Student: The target is the LPP20 lipoprotein from Flavobacteriia, with this sequence: MKRLYITTAIAFSVLLLAPSCKSVDQYGVEQQTPFRGSDYESSRRYFRAVGKGQSADERVARSKSDMDARTQLAGMVDVTIKEVADDYLRESAIVDRSEVMTQFQSLSRQVMNTRLADVRKLDEKVYYNSEKQQYTAFTAYEIHKNSMFDMIEDQIELKAEQNEAVVEAMKEILEQARKQSEE

The starting design is a 70-residue minibinder: SFRQEVLRYLRDNEPKSAGEAIYALKQFYAQKKAAGELSEEDIDVAAEIYMQLMKIDEQGSDAWKDLISQ

How does it sit?

Tutor: All structures and binding effects here are computed, not observed. The binder uses helices 2 and 3 to cover a helical face of the target. On helix 2, Y23 hydrogen-bonds to target D78 and leans on R109 and N113, while K26 lies against R70 and T71. Binder Y29 touches M67 and T71 and hydrogen-bonds to D68, which also forms a salt bridge with binder K33. On helix 3, I43, D44 and A47 gather around target K64, A46 and Y50 meet M67, and M51 touches S63. Y50 also hydrogen-bonds to target D66.

Student: What's the predicted binding outcome of E20N+Y23Q?

Tutor: A large reduction, with no reliable placement on the target. Binder E20 only grazes target Q110 and N113, whereas Y23 offers a broad ring and a hydrogen bond. Losing the ring may be the greater cost, but the pair doesn't separate the effects. The starting design remains our template, the best so far.

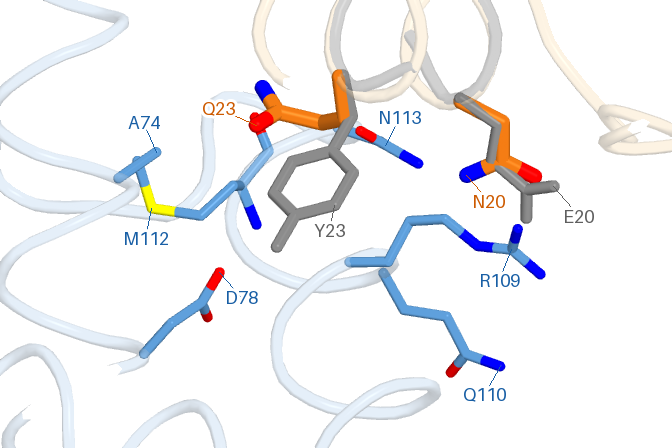
E20N+Y23Q laid onto the earlier pose near target D78, R109 and N113, with old side chains gray, new ones orange and target residues blue. Only one of the repeated predictions is pictured each time, with dashes for its possible hydrogen bonds; a bond that most other predictions lack is treated as absent in the text.

Student: I'm tempted to drop I43H. Would I miss a better predicted binder?

Tutor: No, drop it; predicted binding falls sharply. On helix 3, I43 rests against target K64, and with histidine no dependable pose emerges. A polar ring probably suits the lysine's hydrocarbon stem less well than isoleucine does.

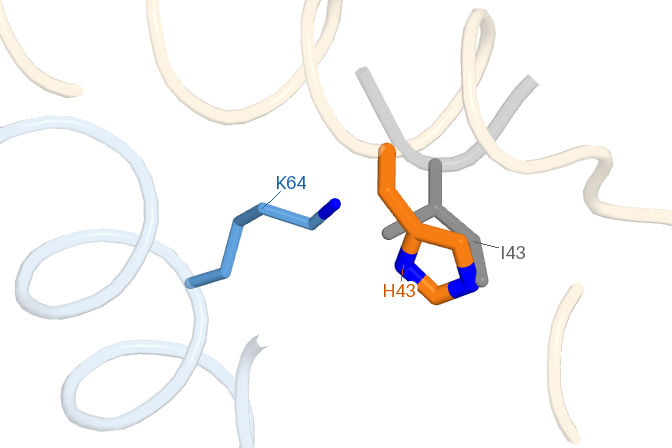
I43H beside target K64.

Student: With K26L, is the binder predicted to become less sticky?

Tutor: No, much stickier. The lysine on helix 2 lies against target R70 and T71; leucine keeps the R70 contact, and binder Y50 gains a hydrogen bond to that arginine. Removing a positive charge beside R70 plausibly relieves repulsion while leaving a nonpolar surface for its stem. This becomes the template.

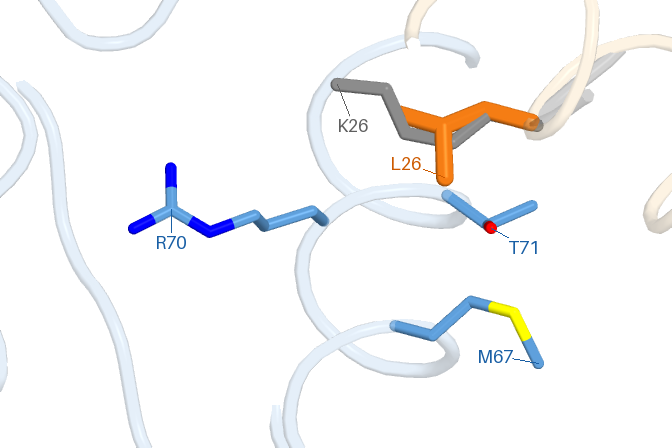
K26L among target M67, R70 and T71.

Student: Pick the word for E20V+K33Y's predicted binding: stronger or weaker?

Tutor: Much weaker, and its position on the target is uncertain. In the template, E20 touches target R109 and K33 pairs with D68. Both helix 2 replacements remove a charge near an opposite one, though I can't apportion the damage.

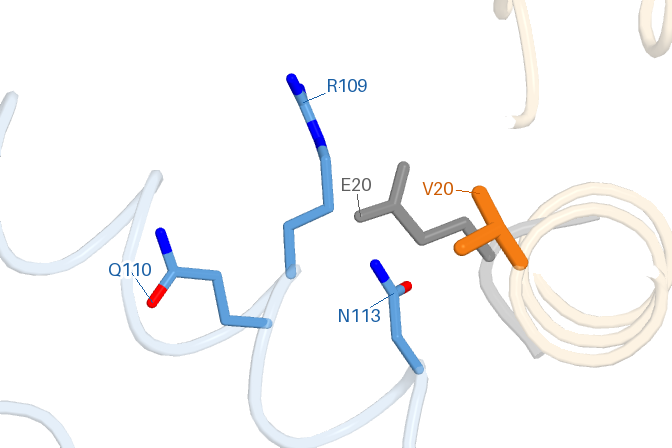
E20V near target R109, Q110 and N113.

Student: What outcome is expected for Y50V?

Tutor: No meaningful shift, so the template stays. Valine gives up the tyrosine's hydrogen bonds to target D66 and R70 but still touches M67, which binder A47 now reaches too. Nonpolar contact may compensate, and those bonds may be worth little once the cost of displacing water is paid.

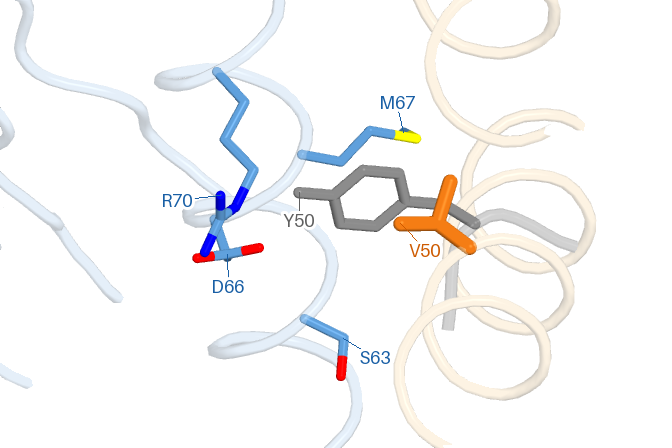
Y50V among target S63, D66, M67 and R70.

Student: Would skipping K33G mean overlooking a better binder?

Tutor: No, modelled binding declines. Glycine loses the salt bridge to target D68 and makes no lasting contact, and binder Y29's hydrogen bond to D68 goes too. Glycine also tends to loosen a helix, which may add to the loss.

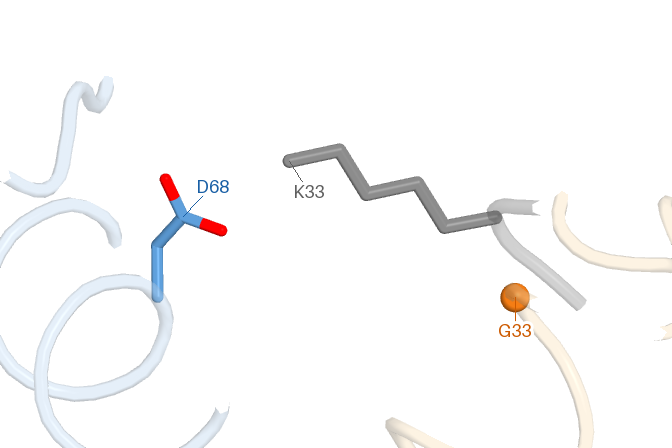
K33G opposite target D68.

Student: Does D57H make the modelled binder less sticky?

Tutor: No, stickier. This helix 3 position trades a salt bridge with target R115 for contact with A117 and a hydrogen bond to D118. Helix 2 adjusts as well: I22 reaches target A117, and Y23 and L26 reach L116. Binder Y23 leaves D78 and R109, and M51 leaves S63. The gain may come from covering the nonpolar L116 and A117 patch while putting a hydrogen-bonding ring beside D118. The template now carries K26L+D57H.

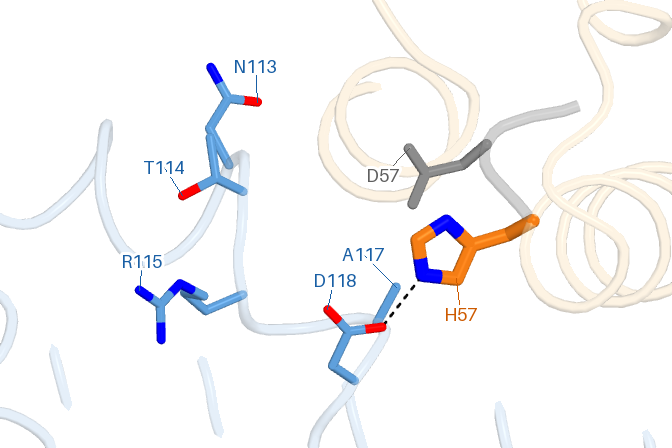
D57H near target R115, A117 and D118.

Student: Is I22V+Y50R expected to bind more strongly or more weakly?

Tutor: Far more weakly, without a trustworthy pose. Valine shortens the binder side chain touching target A117, and arginine puts a positive charge where Y50 bonds to target R70. Either could hurt, although nearby D66 might have welcomed that charge.

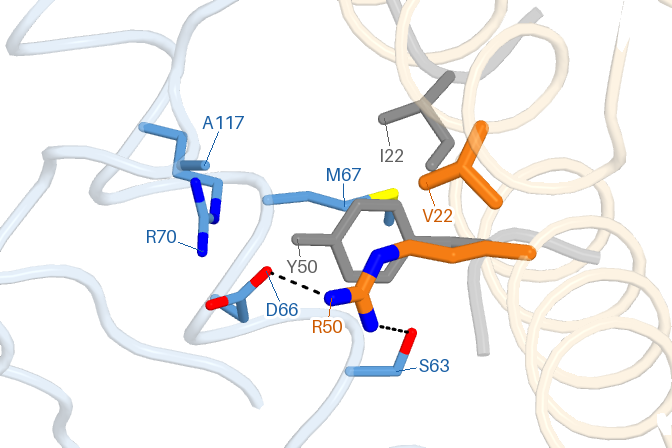
I22V+Y50R with target D66, M67, R70 and A117.

Student: What does the prediction say about Y29M?

Tutor: A reduction in binding. Methionine keeps target T71 but loses the tyrosine's M67 contact and D68 hydrogen bond. Binder I22, L26 and I43 also lose contacts, while Y23 regains R109 and M51 regains S63. The rigid ring seems to help seat both helices.

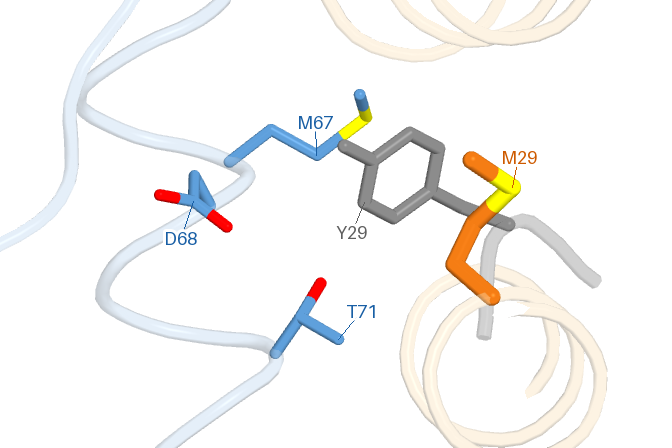
Y29M beside target M67, D68 and T71.

Student: If I leave out L26F+Y50H, do I lose a better binder?

Tutor: No, it's predicted to bind less well. Phenylalanine keeps leucine's partners and adds target T71; histidine bonds to S63 and R70 instead of D66 and R70. Binder M51 and M54 gain contacts, but I22 loses A117 and Y29 loses its D68 bond. These contacts don't clearly explain the decline or single out either replacement.

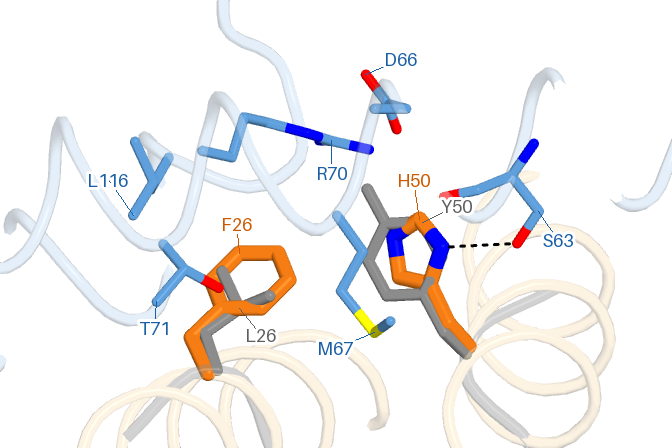
L26F+Y50H near target S63, D66, M67, R70, T71 and L116, with the old binder laid onto the new pose.

Student: Is H57F less sticky in the predictions?

Tutor: Yes, less sticky. Phenylalanine touches target L116 instead of A117 and cannot make histidine's hydrogen bond to D118. Binder Y23 swings back to D78 and R109, I22 moves from A117 to L116, and L26 loses M67. A ring alone appears insufficient; histidine's polar nitrogens probably matter.

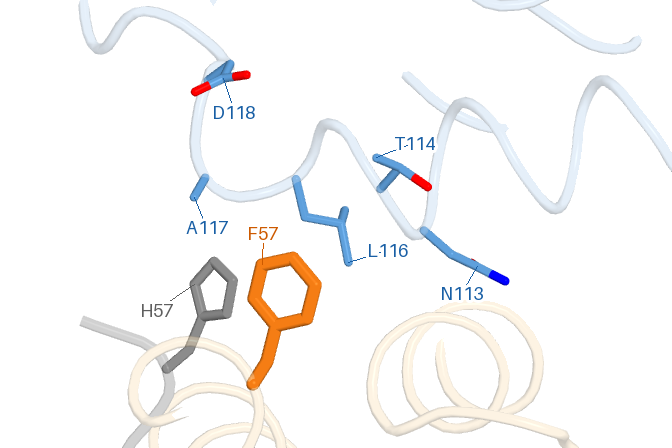
H57F near target L116, A117 and D118.

Student: Stronger or weaker predicted binding for Y23A?

Tutor: Weaker. The template's tyrosine spans target M112, N113 and L116, whereas alanine reaches only N113. Binder Y29's bond to D68 also disappears. A methyl group presumably leaves too much of that nonpolar surface uncovered.

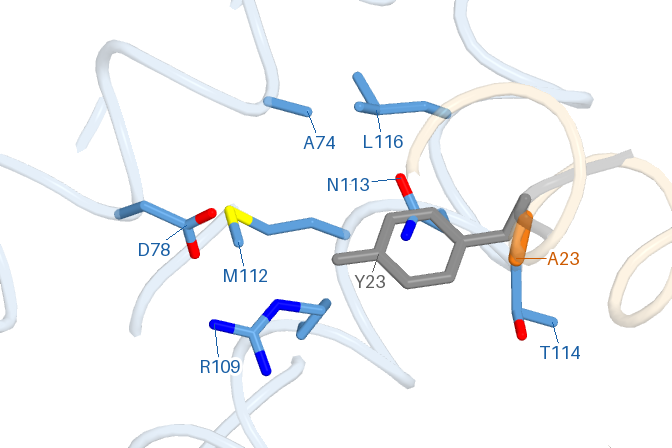
Y23A facing target M112, N113 and L116.

Student: What's the computed outcome of E20P+M54S?

Tutor: An improvement in binding, and both replacements join the template. Proline touches target N113 just as glutamate does. On helix 3, M54 only brushes target R70 and A117, and serine has no stable partner. Binder Y29 even loses its D68 bond, so contacts don't explain the gain. Proline might steady the start of helix 2, but neither replacement can take the credit alone.

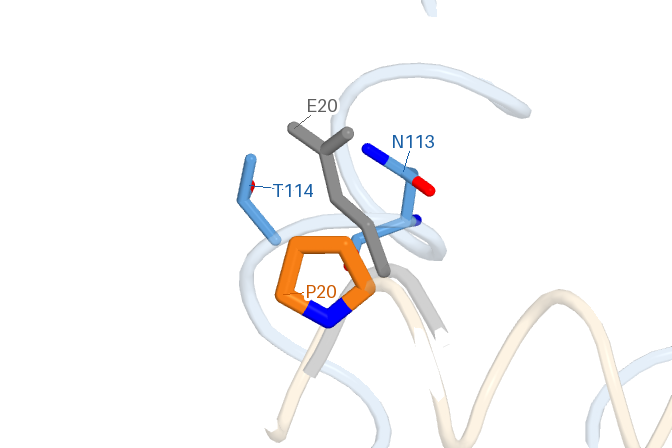
E20P beside target N113 and T114.

Student: Would passing over Y23W+Y50A cost me a better binder?

Tutor: No, expected binding drops steeply, and no convincing pose remains. Tryptophan may crowd the target's M112, N113 and L116 surface, while alanine removes most of the side chain meeting D66, M67 and R70. Valine's earlier tolerance at binder position 50 doesn't guarantee alanine's, so both are suspects.

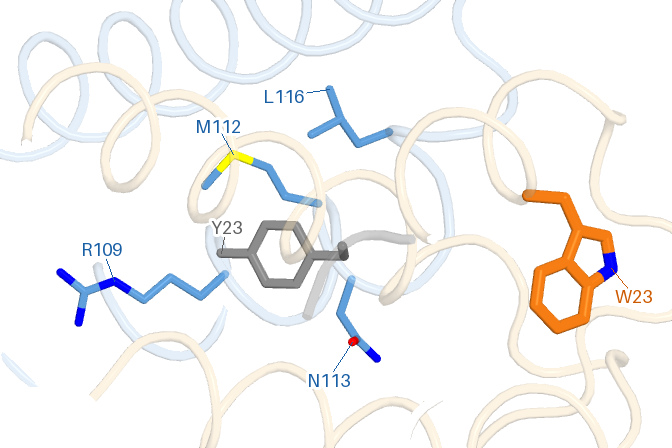
Y23W laid onto the earlier pose near target M112, N113 and L116.

Student: Does L26A lower the predicted stickiness?

Tutor: Yes, greatly, and the binder can't be placed reliably. L26 links target M67, R70 and L116, and alanine probably leaves a gap between them. This suggests the earlier gain from leucine depends on its bulk as well as on removing lysine's charge.

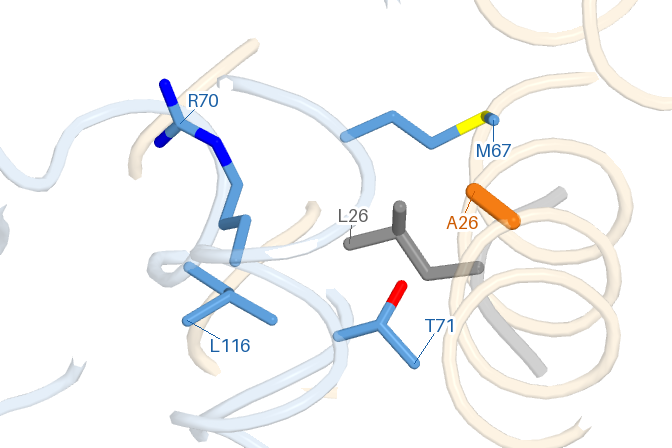
L26A laid onto the earlier pose among target M67, R70, T71 and L116.

Student: And K33H: stronger or weaker in the model?

Tutor: Much weaker, with no settled pose. Histidine is shorter than lysine and mostly uncharged, so it is a poor salt-bridge partner for target D68. That fits the decline with glycine, though it doesn't explain why this one is larger.

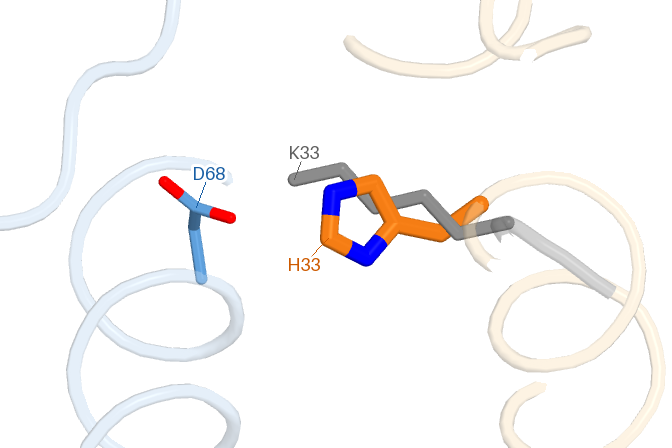
K33H laid onto the earlier pose opposite target D68.

Student: Which design comes out best overall?

Tutor: The one carrying E20P+K26L+M54S+D57H, with a confidently modelled interface and far better predicted binding than the start: SFRQEVLRYLRDNEPKSAGPAIYALLQFYAQKKAAGELSEEDIDVAAEIYMQLSKIHEQGSDAWKDLISQ

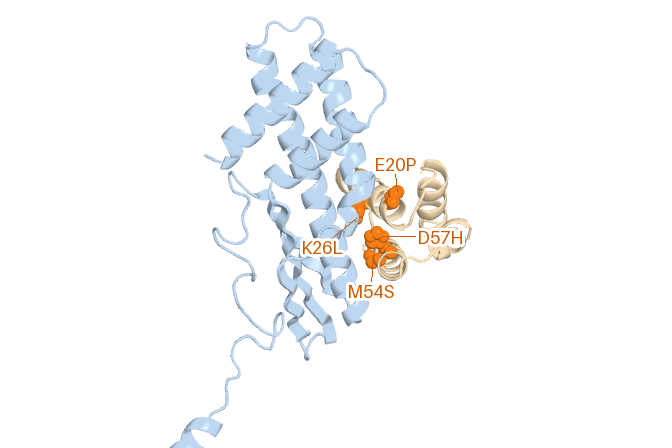
The final complex, with the target pale blue, the binder pale orange and side chains that differ from the start as orange spheres.

Student: So what does this target want from a binder?

Tutor: The predictions favor a nonpolar center with matched polar edges. On helix 2, that means leucine at 26 against target M67, R70 and L116, flanked by tyrosine at 23 over M112, N113 and L116 and tyrosine at 29 over M67 and T71. Lysine at 33 pairs with target D68. On helix 3, they favor isoleucine at 43 against target K64, which binder E40 and D44 also engage through salt bridges, and histidine at 57 reaching A117 and D118. Position 50 covers M67 and, where tested alone, accepts valine about as well as tyrosine. P20 and S54 are supported only as a pair.

The predictions argue against lysine or alanine at 26, removing the rings at 23 or 29, losing the positive charge at 33, histidine at 43, and aspartate or phenylalanine at 57.